# Minibinder variants against a Streptomycetaceae cupin

The target is a cupin from Streptomycetaceae.

Target sequence: MTTTPIEAVDLFSSALHIHPDGDVRATGRRMTGGDAGAWQIATFHVESDAEVHADHWEMHPEAEEAVCCLAGGVRLFLRPVEPSEAGEPGEAESMVRLTAGTAAIVPRGRWHRLELDAPSDLMSITLRTGTRLEPRTEAG

Starting binder sequence: SRKLKIEEAKKEYKSFFEDLEELFEKVKKMPYSKERESLLKMIEYISKEIINYIDKFGGPKNPEFRELYKKVKKLIKKVEKAIKEDKQ

Co-folded model of the target and the binder:
């Protein structure tokens, strides 16, 4: 009886996908697709606002997202939500600053974006299914 | 180095393109709506970002990205056409 050796996965070159049956696979990062129910753990090194796509908003309709700061520092912004006609309350614009060892939990369906305080290592944990991206409108 | 090597970047952006291609096929079947318009603009935006990234590696002159570059440019043309037709 033989076993397959456990090999290290470079998290900055592969994402991990956690499947509902318990399988964990190292594959390329997905933007909006993926197997139903598979959570993605994606790690990136970023050195500028351009590299974190600070000029766009992102939203995940299928799950919350943990945005983790592993090194450096970032600011995560939540876009405001207007109150609905059905009486649901709106949500104010907010910002949270993350430093190494901290995370923000982005509520399901909330549009968010990042800006850097310093070169950073970040980890995103969420379901990518149905993810939407929008360019941020420039203020004139 | 923590930066993606060329081969890993090629694999990642190919995966992103396949996601966009699948999404566009679904969006083409949607009735005209604000949601359809938003999704078409999203596909266009991300596809152009893929082109910008590939251009950092020499664009279509780099054989590692040549086929992907061609495919992404073709998708951009299809999406721009759909956006223009929706406005008429």

Nothing here has been assayed; all structures and effects on binding are computed predictions.

## Round 1: leucine in place of Arg2 and Phe16

Both mutations sit in the binder's first helix. Arg2 forms a salt bridge with target Asp121 and touches target Phe12 and His45, while Phe16 rests on target Arg30 and Met31. The model says the two leucines greatly weaken the interface. The variant cannot be placed reliably on the target, and neither mutation can be blamed alone. The starting design remains the parent sequence.

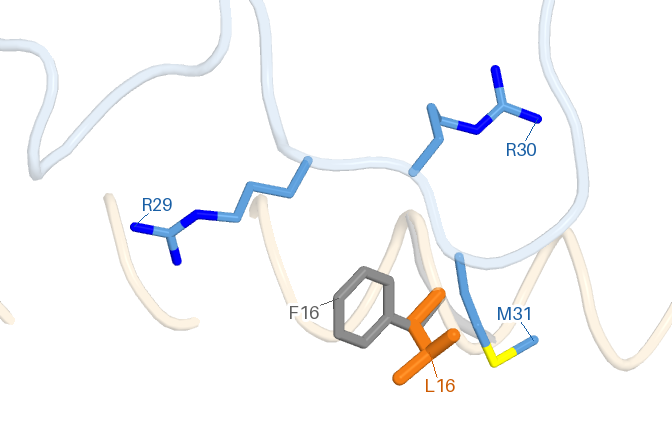
Leucine (orange) in place of Phe16 (gray), overlaid on the earlier design's pose beside target Arg29, Arg30 and Met31 (blue). The close-ups each come from a single predicted structure, whose polar contacts are dashed; the discussion ignores those that don't recur across predictions.

## Round 2: aspartate in place of Phe16

A small acid replaces the ring lying against target Arg30 and Met31. With aspartate in place, predicted binding stays about level. Asp16 still touches target Met31 and hydrogen-bonds to its backbone, which may offset the loss of the ring. Phe16 stays.

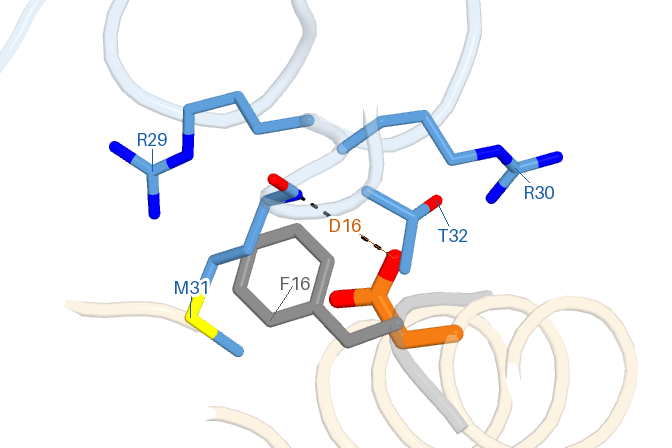
Aspartate in place of Phe16, with target Arg29 through Thr32.

## Round 3: tryptophan in place of Ser38

Ser38, in the binder's second helix, only grazes target Arg132 and Glu134. The tryptophan variant shows sharply reduced binding in the model and is dropped. No dependable bound structure emerges; the bulky ring may simply lack room here.

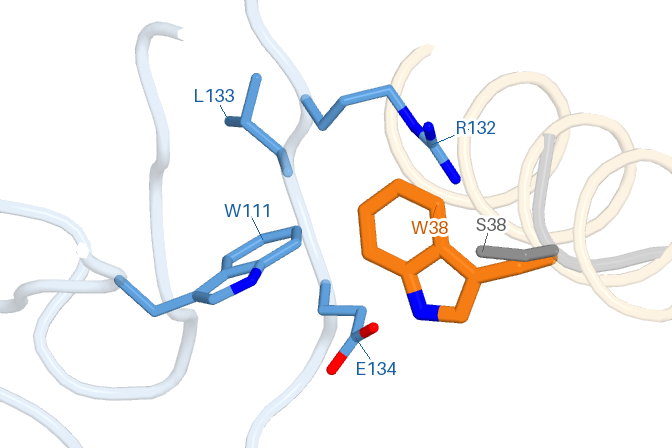
Tryptophan in place of Ser38, overlaid on the earlier design's pose near target Trp111, Arg132, Leu133 and Glu134.

## Round 4: arginine in place of Glu8

Glu8, in the first helix, lies against target Ser13. Our model suggests that arginine enhances recognition of the target. Arg8 keeps that contact and adds a salt bridge to target Asp10, so matching the nearby negative charge is the likely gain. Elsewhere, binder Glu22 pairs with target Arg30, while binder Arg2 loses its salt bridge and some packing. Arg8 enters the parent sequence.

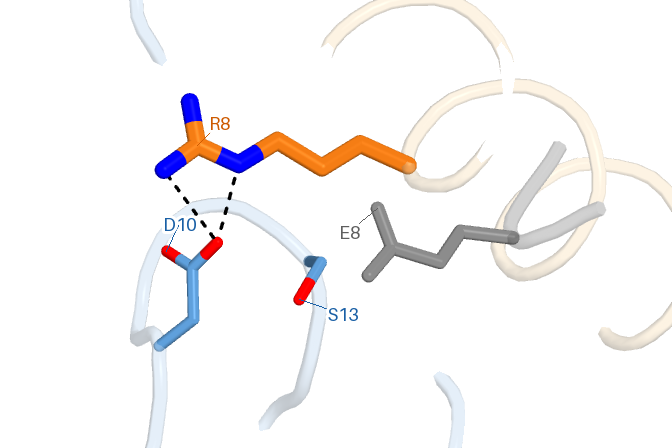
Arginine in place of Glu8, with target Asp10 and Ser13.

## Round 5: threonine in place of Asp19

Asp19, in the first helix, forms a salt bridge with target Arg30. It also hydrogen-bonds to the target's Thr32 side chain and its backbone from Met31 to Gly33. Threonine within this binding region is predicted to disfavor binding strongly, and the model finds no convincing complex. A neutral, branched side chain probably cannot replace a carboxylate that serves both a charged partner and a stretch of backbone. Asp19 stays.

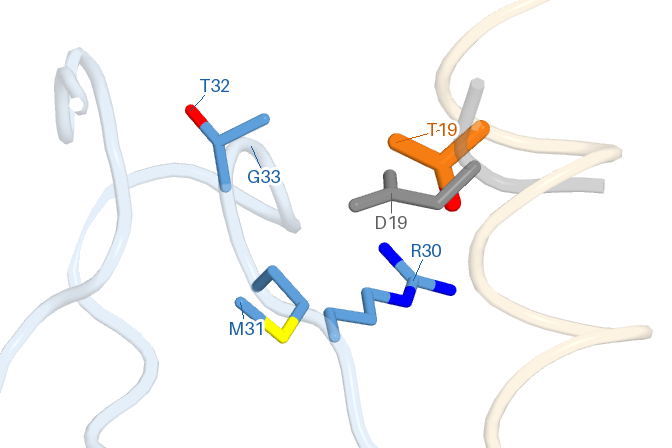
Threonine in place of Asp19, with target Arg30 through Gly33.

## Round 6: valine in place of Asp19, glutamine in place of Met42

Asp19 holds the target loop from Arg30 to Gly33, and Met42, in the second helix, sits against target Arg132 and Leu133. The model says these mutations severely weaken the interface, leaving the binder's placement uncertain. Losing the carboxylate could be enough, given round 5, so the effect of Gln42 is unknown. Neither is kept.

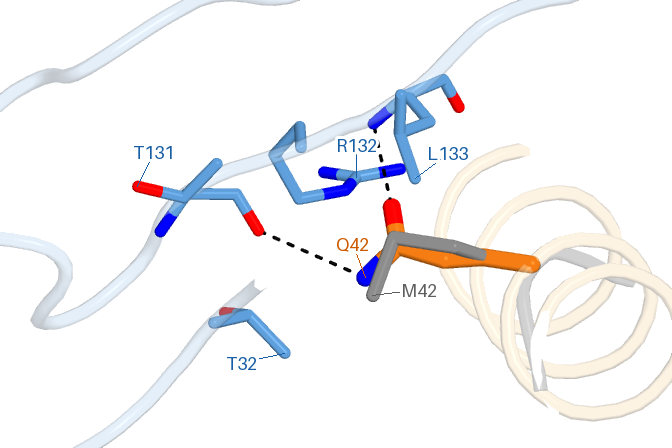
Glutamine in place of Met42, with target Thr32, Thr131, Arg132 and Leu133.

## Round 7: tyrosine in place of Phe16, tryptophan in place of Glu49

In the parent sequence, Phe16 touches target Arg29 and Met31, while Glu49, in the second helix, has no lasting target contact. With both mutations in place, predicted binding rises sharply. Tyr16 keeps the same partners. Trp49 reaches target Met31, Glu51 and His53 and hydrogen-bonds to the backbone of target Ala50, although binder Ile46 loses target Leu133. The new contacts suggest a role for the large ring, but this round does not separate the mutations. Both are carried forward.

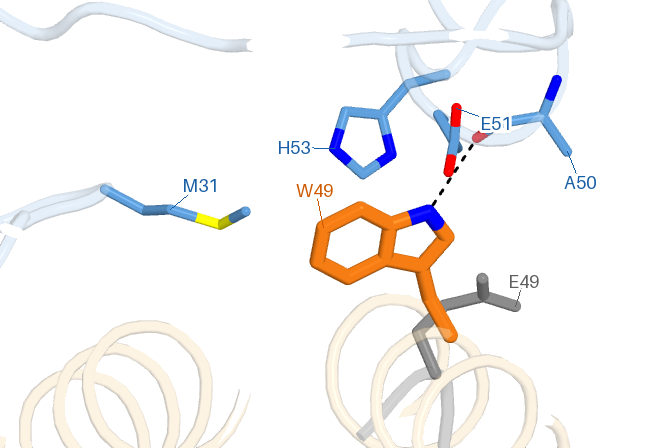
Tryptophan in place of Glu49, with target Met31, Ala50, Glu51 and His53.

## Round 8: tyrosine in place of Arg8 and Glu12

On the first helix, Arg8 pairs with target Asp10 and touches target Phe12 and Ser13, while Glu12 pairs with target Arg29. The double tyrosine variant shows reduced predicted binding and is set aside. Tyr8 hydrogen-bonds to target Asp10, Tyr12 lies against target Arg29 and Phe44, and binder Trp49 loses target Met31. The new contacts apparently do not repay the two lost salt bridges, whose separate costs are unknown.

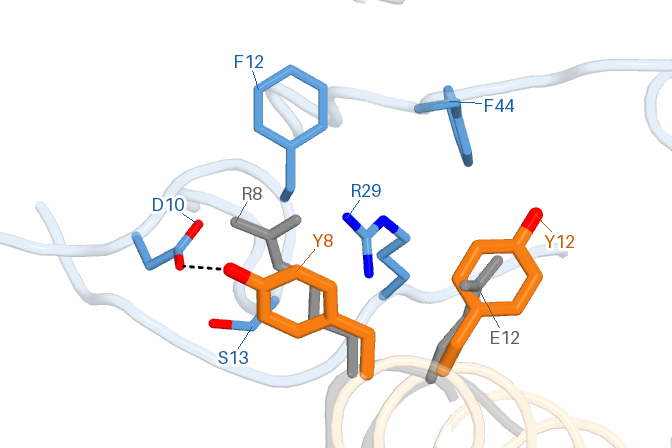
Tyrosine in place of Arg8 and Glu12, with target Asp10, Phe12, Ser13, Arg29 and Phe44.

## Round 9: leucine in place of Arg8

This time only Arg8 changes, the partner of target Asp10, Phe12 and Ser13. Our model suggests that leucine hinders recognition of the target. Of those partners Leu8 retains only Ser13, and binder Asp19 loses its hydrogen bond to target Gly33. A shorter, nonpolar side chain cannot pair with the target's acid, which likely explains the decline. Arg8 stays.

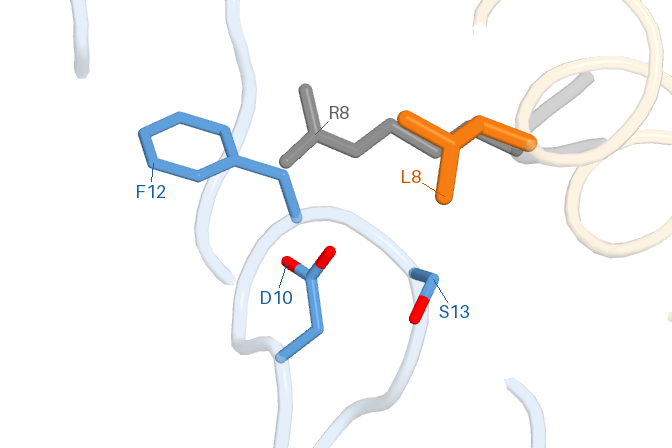
Leucine in place of Arg8, with target Asp10, Phe12 and Ser13.

## Round 10: histidine in place of Arg8, aspartate in place of Glu35

Arg8 forms a salt bridge with target Asp10, and Glu35, in the second helix, forms one with target Arg132. Together, these mutations in the binding region are predicted to disfavor binding. His8 hydrogen-bonds to target Asp10 and the backbone of target Phe12, Asp35 finds no stable partner, and binder Trp49 loses target Met31. Histidine's largely neutral ring and aspartate's shorter reach may each contribute. The parent sequence is unchanged.

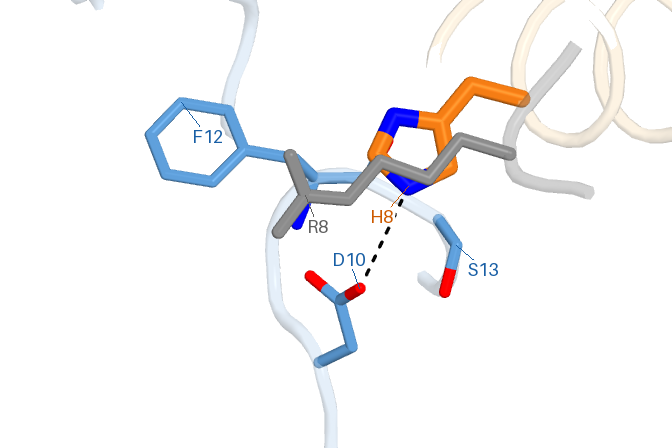
Histidine in place of Arg8, with target Asp10, Phe12 and Ser13.

## Round 11: leucine in place of Ile46, methionine in place of Tyr53

In the second helix, Ile46 touches target Met31, and Tyr53 both leans on and hydrogen-bonds to target Glu51. The model says the pair strengthens the interface. Leu46 and Met53 keep the same respective partners, minus the hydrogen bond, so the contacts do not explain the gain. Both join the parent sequence.

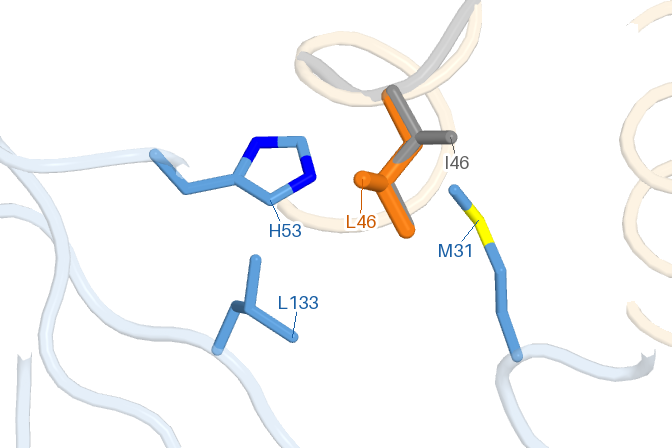
Leucine in place of Ile46, with target Met31, His53 and Leu133.

## Round 12: isoleucine in place of Leu46

Leu46, resting on target Met31, reverts to isoleucine. With this mutation in place, predicted binding stays roughly level. Ile46 keeps that contact, although binder Trp49 loses target Met31 and binder Met53 loses target Glu51. Either isomer seems to serve, which points to Met53 as the likelier source of the previous gain. Leu46 is retained.

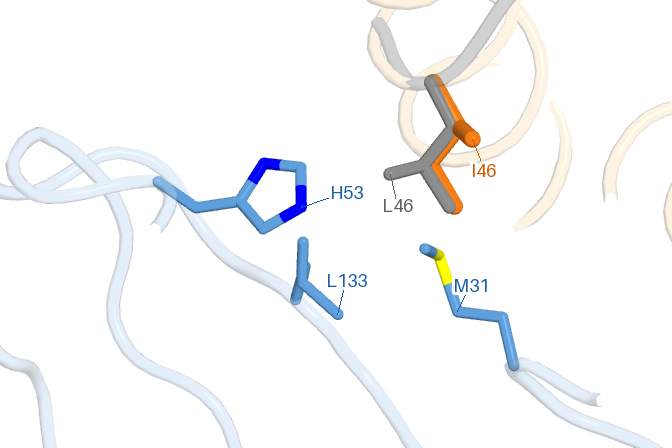
Isoleucine in place of Leu46, with target Met31, His53 and Leu133.

## Round 13: glutamine in place of Trp49

Trp49 spans target Met31, Glu51 and His53 and hydrogen-bonds to the backbone of target Ala50. The glutamine variant shows greatly reduced binding in the model. Gln49 only brushes target His53, and binder Met53 loses target Glu51. This single mutation isolates the value of Trp49, whose broad ring probably covers a surface that a slender polar chain cannot. Trp49 stays.

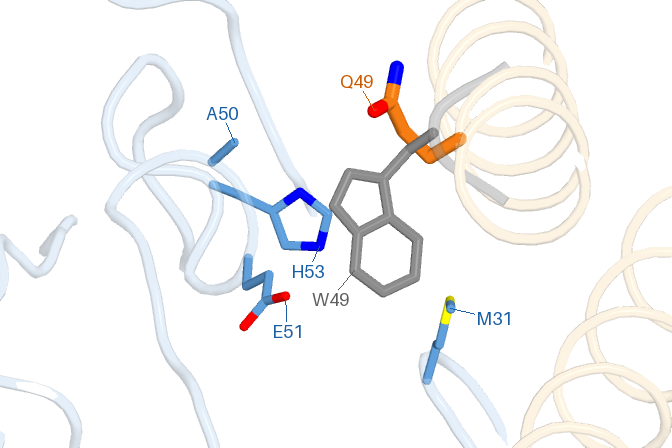
Glutamine in place of Trp49, with target Met31, Ala50, Glu51 and His53.

## Round 14: histidine in place of Lys11

Lys11, in the first helix, touches target Ser13 and hydrogen-bonds to target Ser14. Our model suggests that histidine has little effect on recognition. His11 keeps the packing but not the hydrogen bond, which therefore seems to contribute little. The parent sequence keeps Lys11.

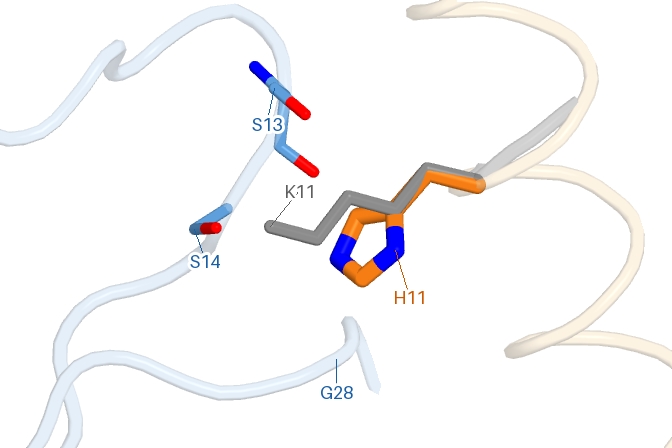
Histidine in place of Lys11, with target Ser13, Ser14 and Gly28.

## Round 15: tyrosine in place of Arg8 and Trp49

Arg8 engages target Asp10, Phe12 and Ser13, and Trp49 engages target Met31, Ala50, Glu51 and His53. Tyrosine at both points in the binding region is predicted to disfavor binding heavily. Tyr8 touches only target Ser13, and Tyr49 only target His53. Binder Lys11 also loses its contacts, and binder Asp19 a hydrogen bond to target Thr32. Both mutations probably contribute, since tyrosine has neither arginine's charge nor tryptophan's breadth. Neither is kept.

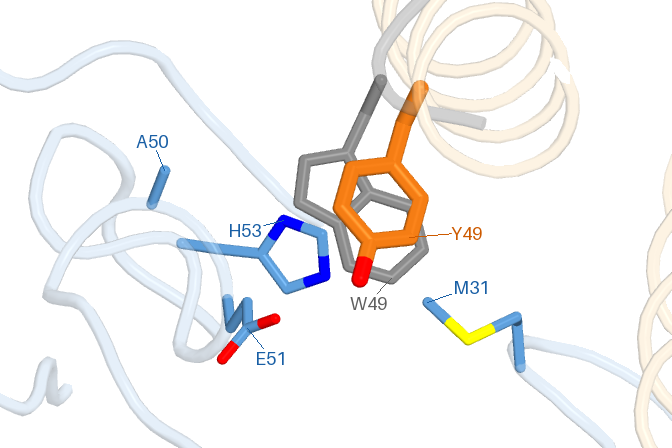
Tyrosine in place of Trp49, with target Met31, Ala50, Glu51 and His53.

## Round 16: glutamate in place of Ser38, phenylalanine in place of Asn62

Ser38 now hydrogen-bonds to target Arg132, while Asn62, in a binder loop, makes no consistent target contact. The model says these mutations leave the interface about as strong as before. Glu38 forms a salt bridge with target Arg132 but sits near target Glu134, so attraction and repulsion may cancel. Phe62 gains no steady partner, and binder Lys11 loses its hydrogen bond to target Ser14. Neither mutation is carried forward.

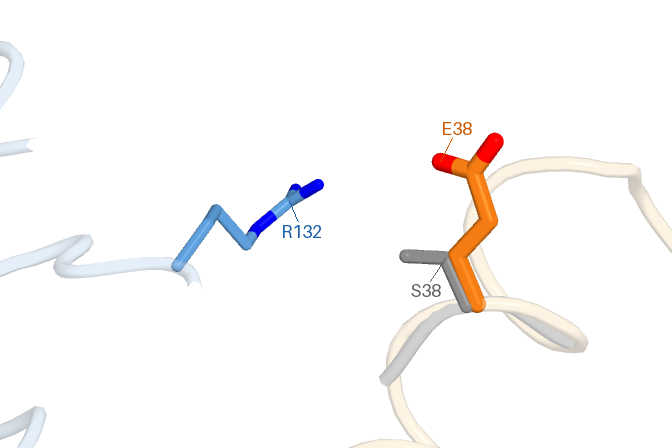
Glutamate in place of Ser38, with target Arg132.

## The resulting design

The best design overall is the parent sequence from round 11, predicted to bind far better than the start. It carries arginine in place of Glu8, tyrosine in place of Phe16, leucine in place of Ile46, tryptophan in place of Glu49 and methionine in place of Tyr53.

Final binder sequence: SRKLKIERAKKEYKSYFEDLEELFEKVKKMPYSKERESLLKMIEYLSKWIINMIDKFGGPKNPEFRELYKKVKKLIKKVEKAIKEDKQ

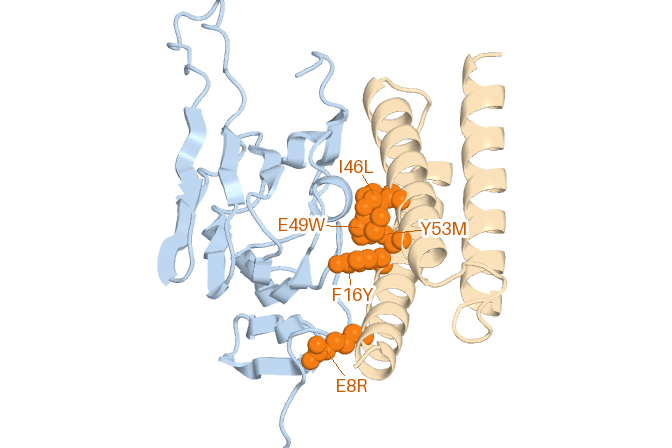
The final complex, with the target in pale blue, the binder in pale orange and side chains that differ from the start as orange spheres.

## What this target wants from a binder

The predictions favor three anchors across two binder helices. Position 19 needs an acid, here aspartate, to pair with target Arg30 and hydrogen-bond to the adjoining backbone. Position 49 needs a broad ring, here tryptophan, across target Met31, Glu51 and His53. Position 8 matters less but prefers a long, positive side chain facing target Asp10.

Around these anchors, the modelled interface uses binder Glu12 and Glu22 opposite target Arg29 and Arg30. Binder Leu39 and Met42 lie against target Arg132, and binder Tyr45 against target His53, His56 and Leu133, though none of these supporting positions is varied alone. Methionine appears preferable to tyrosine at binder position 53. There is some latitude elsewhere: position 46 takes leucine or isoleucine, position 11 takes lysine or histidine, and position 16 accepts aspartate in the starting design.

The predictions argue against removing the acid at 19, shrinking the side chain at 49, giving up the positive charge at 8 or placing tryptophan at 38. Paired leucines at 2 and 16 are also best avoided, as are combinations that trade salt bridges for neutral hydrogen bonds.